Minibinder mutations against a Coriobacteriia UPF0236 family transposase-like protein

The starting design was a 94-residue minibinder that lay against its target, a UPF0236 family transposase-like protein from Coriobacteriia (possibly a single domain of it), using its first and third helices. All structures and effects here are computational: a prediction, not an assay, decided each outcome.

Target sequence: MVAAAMRKIAAGVLRRCIERFDAELVGNMPRGWSVHERAVRTLVTLVGGIAFVRTVFRDEFGRRRALADELLGIPPRARVSPGRS

Starting design: EEEIEEFIEEILEKFEDFIEKIIKLIMKKKFGEEEEEEEEKREAKELIKEFKRVIQETYKEAIKKNPELAAIVNAIVEAAELLGKMIANALEEQ

The two are predicted to dock like this:
Amino acid sequence: MVAAAMRKIAAGVLRRCIERFDAELVGNMPRGWSVHERAVRTLVTLVGGIAFVRTVFRDEFGRRRALADELLGIPPRARVSPGRS
Amino acid sequence: EEEIEEFIEEILEKFEDFIEKIIKLIMKKKFGEEEEEEEEKREAKELIKEFKRVIQETYKEAIKKNPELAAIVNAIVEAAELLGKMIANALEEQ
Repeated sequence: MVAAAMRKIAAGVLRRCIERFDAELVGNMPRGWSVHERAVRTLVTLVGGIAFVRTVFRDEFGRRRALADELLGIPPRARVSPGRS
Repeated sequence: EEEIEEFIEEILEKFEDFIEKIIKLIMKKKFGEEEEEEEEKREAKELIKEFKRVIQETYKEAIKKNPELAAIVNAIVEAAELLGKMIANALEEQ
């Protein structure tokens, strides 16, 4: 019981950290980039599955990029669900 | 619990200060015109190492006292480790 509560707390903090990281990226985005949208991403971590909102940017070539995911080394197709292949 | 929430706010503030510095270095490396890549690599790795060490030392007593606080510290350390992997990938490209 306590272990599950601890994982929830840890996951929430980790989520907040990633979202703070994303906010700093927005404030420091490269020249010519813009915010396309904010979208939810899920990730399996050491403290469990987390769902976080981060920014999908549009780069200078018009391509959509989730800069936070790229910088953190999060695979584009990773999922938290047990059905992950 | 209000004590847990206050602790979370405190540690997230320290993380935000750390992130501010790291983001500036990473953005210069990834998208900047800076030629001091080796110095930036060392600075970024040292900032991450220092942050993790300081957090664990600062909250060593809290970790022993309260499992909830330990979980929070572990989450912050995991966040810093994710940034460490990011720095290693970006800086070790060469």

The binder's first helix ran along the target's Val13, Cys17, Phe21 and Leu25, ending with Phe31 against the target's Pro30, Trp33 and Leu67. Binder Glu16 formed a salt bridge with target Arg20, while binder Glu16 and Glu20 both lay near the like-charged target Glu24. The third helix covered a hydrophobic strip of the target from Met6 to Phe21 and reached its Leu71 and Leu72. Each trial mutated the binder and was compared with the parent, the best design up to that point.

Trial 1 combined F15R, in the first helix, with L83A, in the third, and ranked far worse than the starting design. Binder Phe15 had rested on target Cys17 and binder Leu83 on target Phe21. The variant could not be placed reliably on the target. Adding a charge and removing bulk both plausibly harmed this nonpolar patch, but their effects could not be separated.

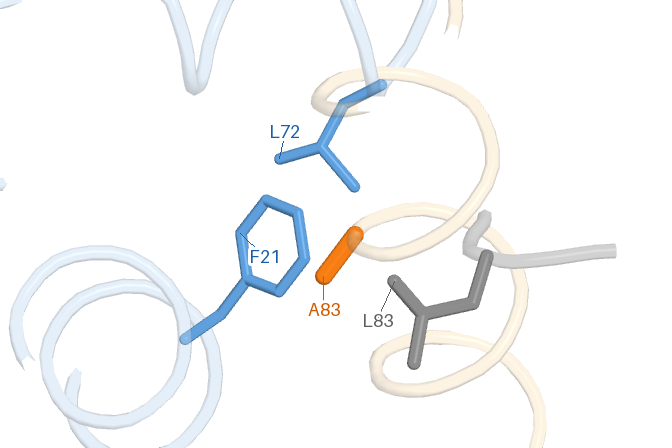
L83A near target Phe21 and Leu72, with the variant laid onto the earlier design's position, the old side chain gray, the new one orange and target residues blue. Dashes in these pictures mark polar contacts in a single prediction; the description keeps to bonds found in a majority of the models.

Trial 2 made A79G in the third helix, and predicted affinity increased. The alanine had touched target Cys17, whereas the glycine only grazed target Leu14 and Phe21. Binder Leu82 gained contact with target Ile18, and binder Asn89 hydrogen-bonded to the backbone of target Leu71. Glycine usually costs helix stability, but losing the methyl group may have let this helix settle closer. The variant became the parent.

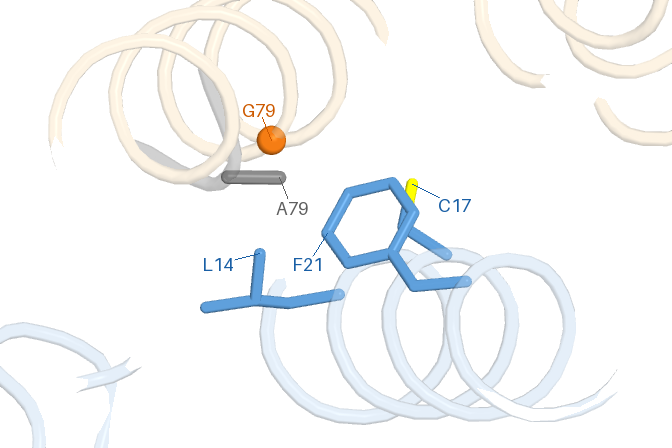
A79G with target Leu14, Cys17 and Phe21.

In trial 3, L83F scored below the parent. The leucine had met target Phe21, and the larger ring also reached target Cys17, Ile18 and Leu72. However, the binder shifted, taking its Ile19 off target Arg20 and Phe21 and its Ile23 off target Leu25. In this parent, accommodating the ring apparently cost more along the first helix than it gained.

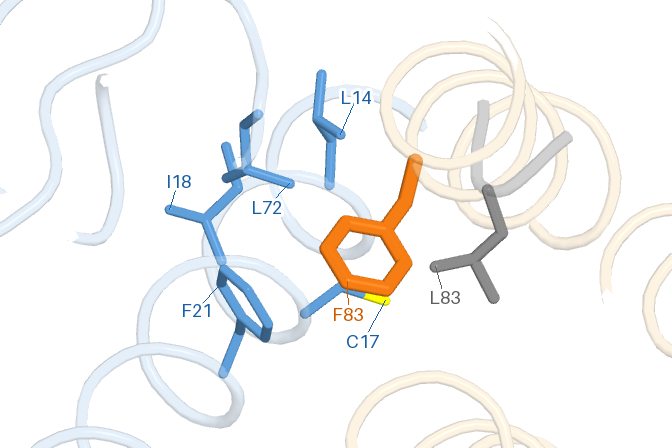
L83F among target Leu14, Cys17, Ile18, Phe21 and Leu72, with the old binder laid onto the new position.

Trial 4 tested L82I, also in the third helix, which was expected to reduce affinity sharply. The leucine had lain among target Leu14, Ile18, Phe21 and Leu72, and the isoleucine kept only Ile18 and Leu72. Isoleucine branches closer to the backbone, a shape that seemed to fit poorly as the helix then sat.

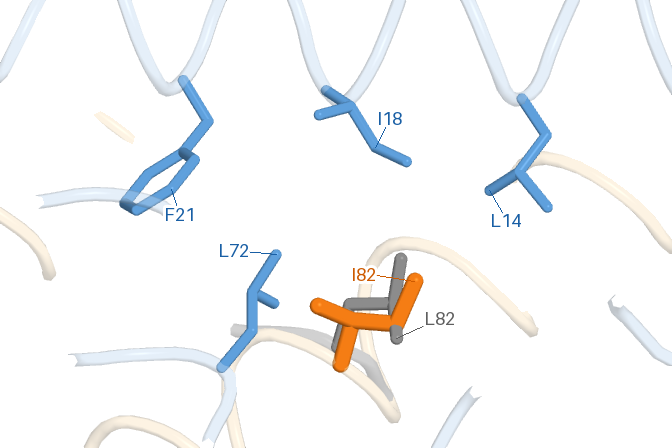
L82I with target Leu14, Ile18, Phe21 and Leu72.

Trial 5 paired K30R with L82I and underperformed badly in silico. Late in the first helix, the lysine had leaned on target Leu67 and Leu71. The arginine gave these up for a salt bridge with target Glu70 and remained near the like-charged target Arg65. Binder Ile82 touched only target Leu14. L82I alone had already caused a large drop, so the most that could be said of K30R was that it did not rescue it.

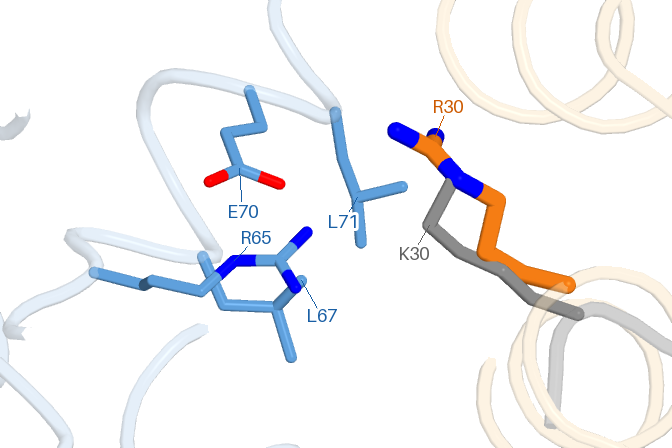
K30R with target Arg65, Leu67, Glu70 and Leu71.

Trial 6 shortened two neighbours in the first helix with I22V and I23V, and the variant ranked worse. Position 22 had no lasting target contact either way. Binder Val23 kept the isoleucine's contacts with target Glu24 and Leu25 and added Phe21 and Asn28. The contacts did not explain the decline, though I22V may have loosened the binder's own core.

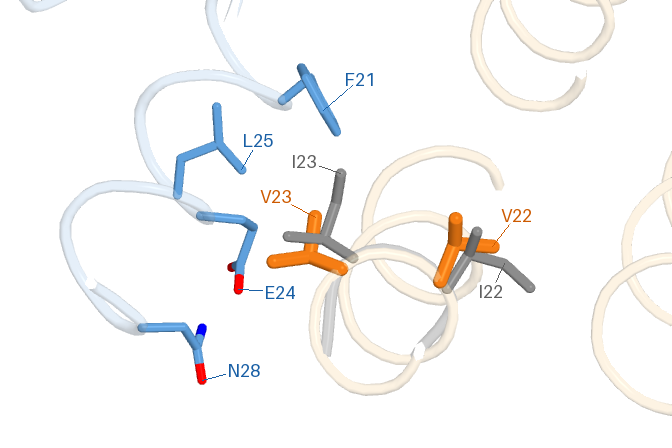
I23V and I22V with target Phe21, Glu24, Leu25 and Asn28.

Trial 7 brought together E16S, E20K and Y59R, and outperformed the parent in silico. Binder Ser16 replaced the glutamate's salt bridge to target Arg20 with a hydrogen bond, and as the binder shifted, its Glu13 took up a salt bridge with that arginine. Binder Lys20 lay against target Glu24 without the glutamate's like-charge pairing. Position 59, in the second helix, stayed off the interface. Relief of repulsion was a plausible cause, although no mutation was isolated. All three were carried forward.

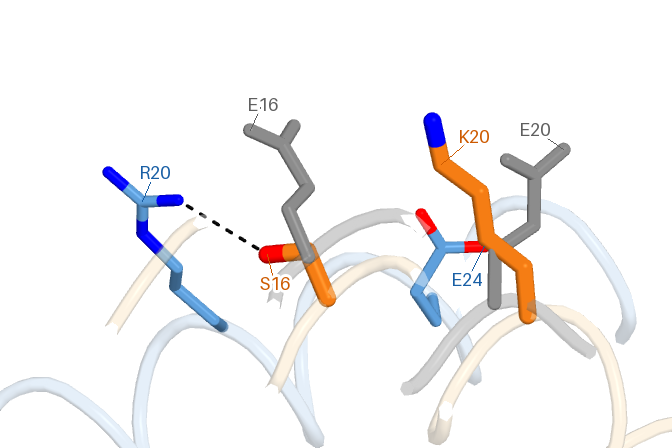
E16S and E20K with target Arg20 and Glu24.

With K85G in trial 8, predicted affinity was essentially unchanged, and the parent was kept. Neither residue at this third-helix position made steady contact with the target, which probably explained the indifference.

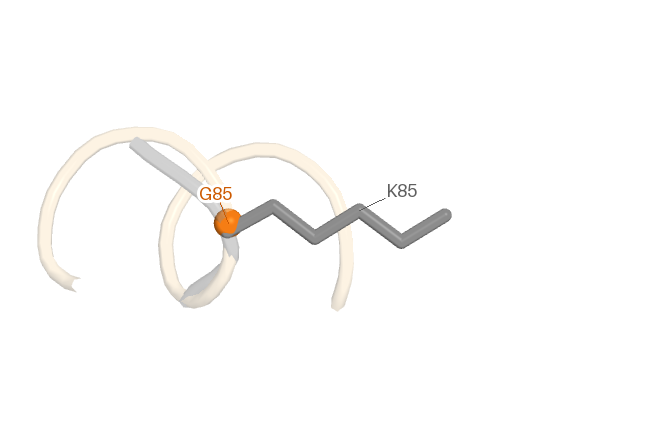
K85G, with no target residue close enough to be drawn.

Trial 9 combined I23V and L82I, and it scored above the parent. Binder Val23 retained the contacts with target Phe21, Glu24, Leu25 and Asn28. Binder Leu82 had by now moved to target Leu14, Leu46 and Val47, and the isoleucine kept Leu14 and Val47. Along the first helix, binder Ile19, Ile26 and Met27 gained target Arg20, Phe21 and Leu25 respectively, while binder Leu12 lost contacts. Both mutations had appeared in poorer variants earlier, so the shift in trial 7 or the pairing itself may have changed their fit. Both entered the parent.

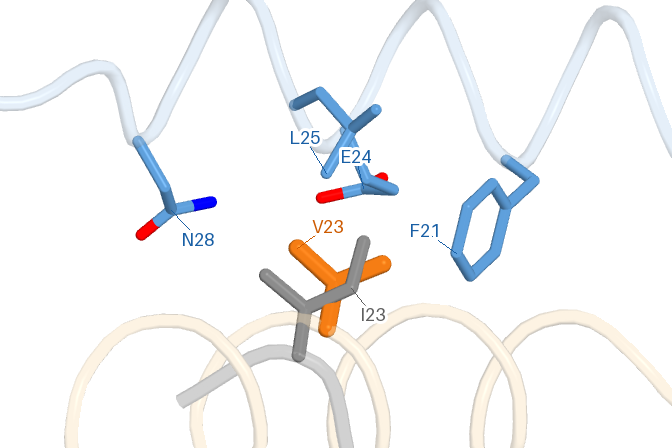
I23V with target Phe21, Glu24, Leu25 and Asn28.

Trial 10 introduced E5Q near the start of the first helix, and predicted affinity decreased. The glutamate had formed a salt bridge with target Arg16, while the glutamine made no stable contact. The bridge from binder Glu13 to target Arg20 also disappeared. Since the two side chains are similar in size, the negative charge was probably what mattered.

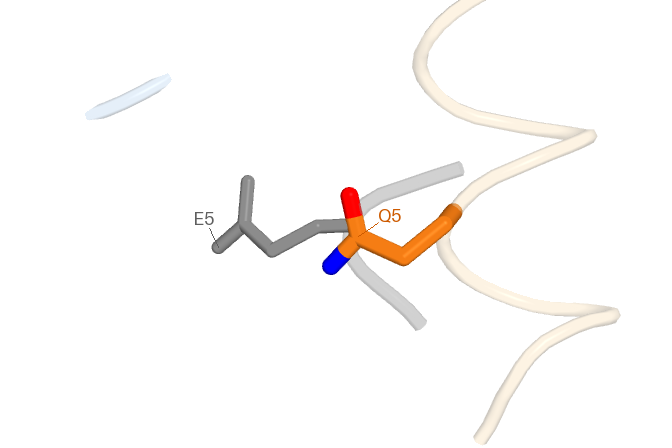
E5Q, with the old binder laid onto the new position and no target residue close enough to be drawn.

Trial 11 carried E9H, F31Y and A75V, and ranked far worse. Binder Glu9 had formed salt bridges with target Arg16 and Arg20, and the histidine engaged neither. Binder Tyr31 kept target Pro30 and Trp33 but lost Leu67. In the third helix, binder Val75 touched target Ala10 instead of Met6 and Ile9. The lost charge echoed trial 10, but any of the three could have contributed.

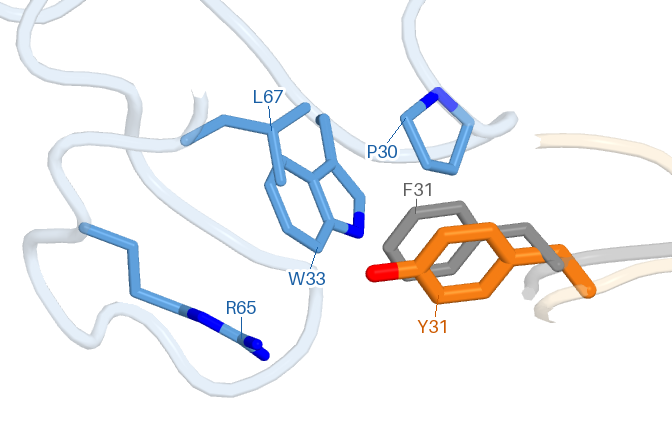
F31Y with target Pro30, Trp33, Arg65 and Leu67.

In trial 12, V23R with G79L was expected to reduce affinity greatly. Binder Arg23 made a salt bridge with target Glu24 and a hydrogen bond with target Asn28, but gave up the valine's contacts with target Phe21 and Leu25. Binder Gly79 had skimmed target Ala10, Val13 and Leu14, and the leucine rested on Ala10 alone. The new polar bonds apparently could not offset lost nonpolar contact, added bulk, or both.

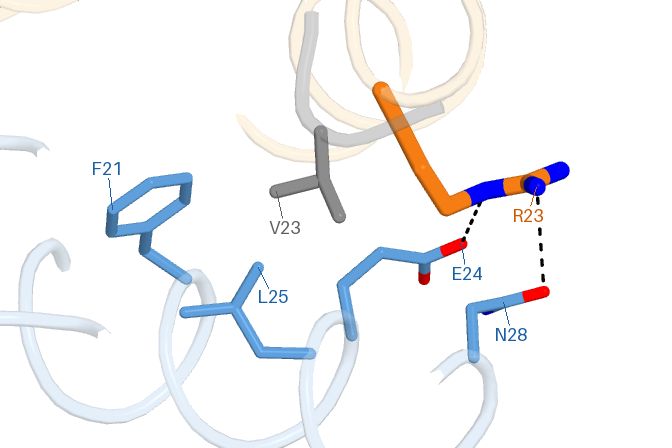
V23R with target Phe21, Glu24, Leu25 and Asn28.

Trial 13 made V23S and K30H, and scored level with the parent, which stayed in place. Binder Ser23 still touched target Phe21 and Glu24, though no longer Leu25 or Asn28, and binder His30 lay on target Leu71 as the lysine had. Position 23 thus seemed to tolerate a small polar residue, at least in this pairing.

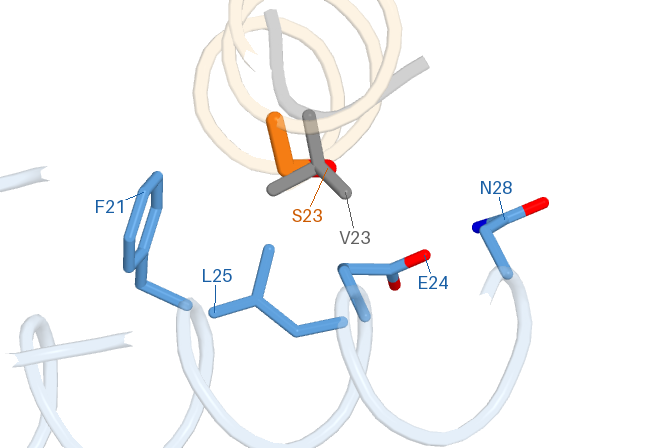
V23S with target Phe21, Glu24, Leu25 and Asn28.

Trial 14, E78A in the third helix, ranked about the same and was not kept. The glutamate had lain against target Ala10 and Val47, and the alanine only brushed Ala10. With no salt bridge to lose, this acidic side chain evidently contributed little.

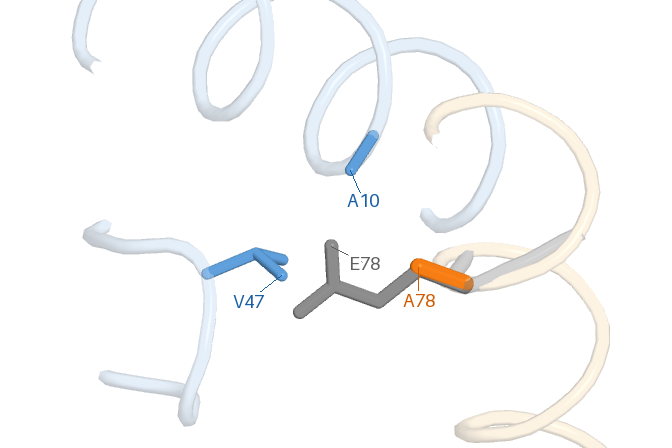
E78A with target Ala10 and Val47.

Trial 15 tested G79L alone, and it underperformed in silico. The leucine again met only target Ala10, where the glycine had lightly touched Ala10, Val13 and Leu14. Binder Ile26 and Lys30 lost target Phe21 and Leu71 respectively. Together with trial 2, this suggested that the target left little room for a side chain at position 79. The drop was smaller than in trial 12, implying that V23R had added to the damage there.

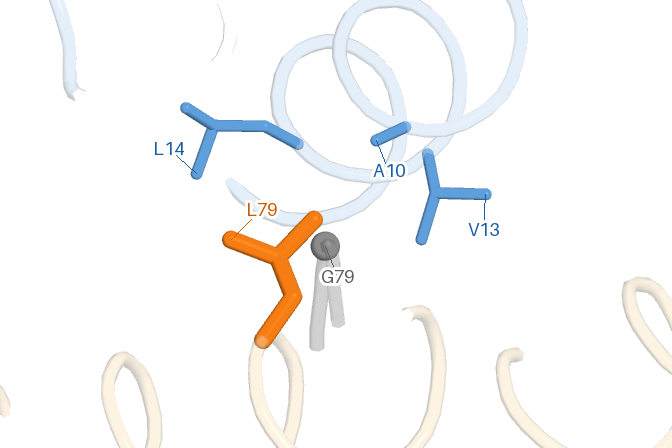
G79L with target Ala10, Val13 and Leu14.

Trial 16 placed I19Y in the middle of the first helix, and predicted affinity decreased steeply. The tyrosine touched the same target residues as the isoleucine, Arg20, Phe21 and Glu24, while binder Ile26 lost target Phe21. A bulky ring with a hydroxyl may have crowded the site, but the contacts did not account for so large a drop.

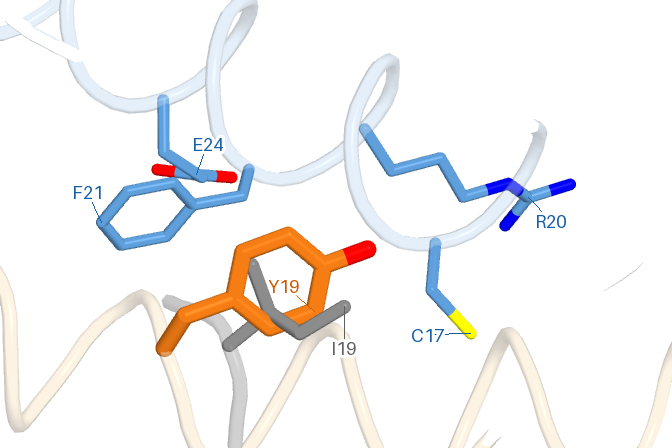
I19Y with target Cys17, Arg20, Phe21 and Glu24.

Trial 17 combined K24P and M27L in the first helix, and scored on a par with the parent, so neither was adopted. Binder Pro24 grazed target Asn28 just as the lysine had. Binder Met27 had spanned target Leu25, Asn28, Pro30 and Leu67, and the leucine retained only Asn28. That longer reach seemed dispensable, although a proline inside a helix would remain a folding risk.

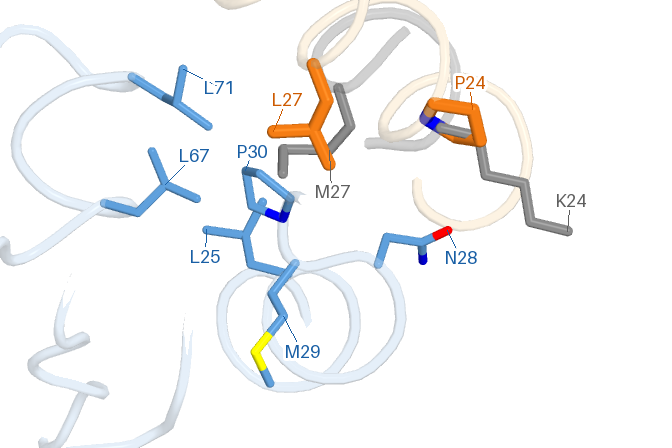
M27L and K24P with target Leu25, Asn28, Met29, Pro30, Leu67 and Leu71.

Trial 18 applied L83F to the current parent, and the mutation was expected to enhance affinity. Binder Leu83 now touched only target Cys17, whereas the phenylalanine reached Leu14, Cys17, Ile18 and Phe21. Binder Met86 also gained target Ile18. Unlike in trial 3, the first helix gave up no contacts, suggesting that the intervening mutations had left room for the ring. This variant became the parent.

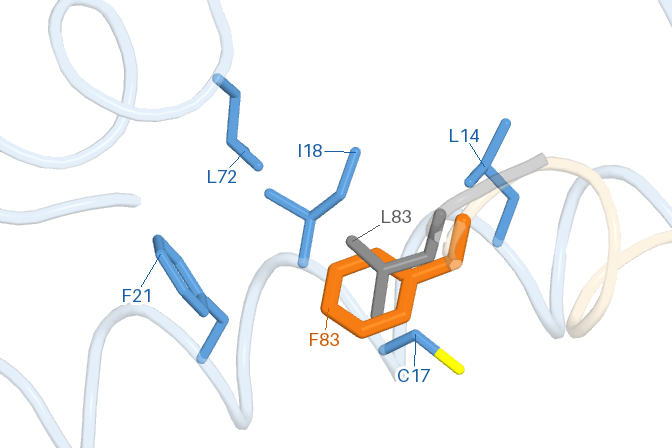
L83F among target Leu14, Cys17, Ile18, Phe21 and Leu72.

Trial 19 made M27L on its own, with no appreciable change in predicted affinity, and the parent was retained. The leucine kept target Leu25 and Asn28 but fell short of Pro30 and Leu67. As in trial 17, the methionine's more distant contacts appeared to matter little.

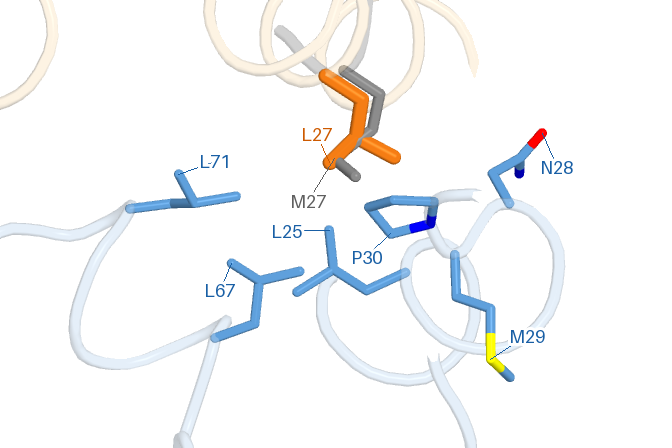
M27L with target Leu25, Asn28, Met29, Pro30, Leu67 and Leu71.

The best design was the one from trial 18, carrying E16S, E20K, I23V, Y59R, A79G, L82I and L83F. It ranked far better than the starting design, and its interface was predicted with confidence.

Final design: EEEIEEFIEEILEKFSDFIKKIVKLIMKKKFGEEEEEEEEKREAKELIKEFKRVIQETRKEAIKKNPELAAIVNAIVEGAEIFGKMIANALEEQ

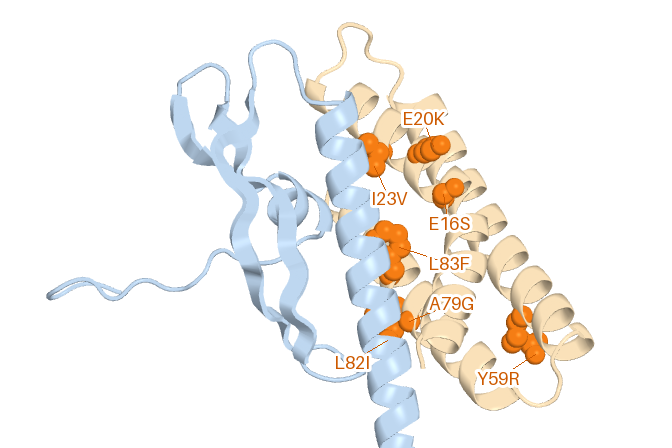
The whole final complex, with the target pale blue, the binder pale orange and the side chains that differ from the start as orange spheres.

The predictions favored a binder that covered the target's Leu14, Cys17, Ile18 and Phe21 with closely fitted nonpolar side chains. On the third helix, that meant glycine at 79, an aliphatic residue at 82 and phenylalanine at 83. The choices at 82 and 83 depended on context, since isoleucine and phenylalanine appeared in better designs only after the binder had shifted. On the first helix, the predictions favored isoleucine at 19 and a compact residue at 23, both beside target Phe21. Binder Phe31 covered target Pro30, Trp33 and Leu67, though it was never tested alone.

For charge, the predictions favored acidic residues facing target Arg16 and Arg20, most clearly binder Glu5, with Glu9 and Glu13 also forming salt bridges. They also appeared to favor removing acidic residues from beside target Glu24. Binder positions 27, 78 and 85 tolerated the substitutions tried. The changes to avoid, by these predictions, were bulk at 79, tyrosine at 19, loss of the charge at 5, probably arginine at 23, and F15R together with L83A. New salt bridges that came at the cost of nonpolar contact did not rescue the variants that carried them.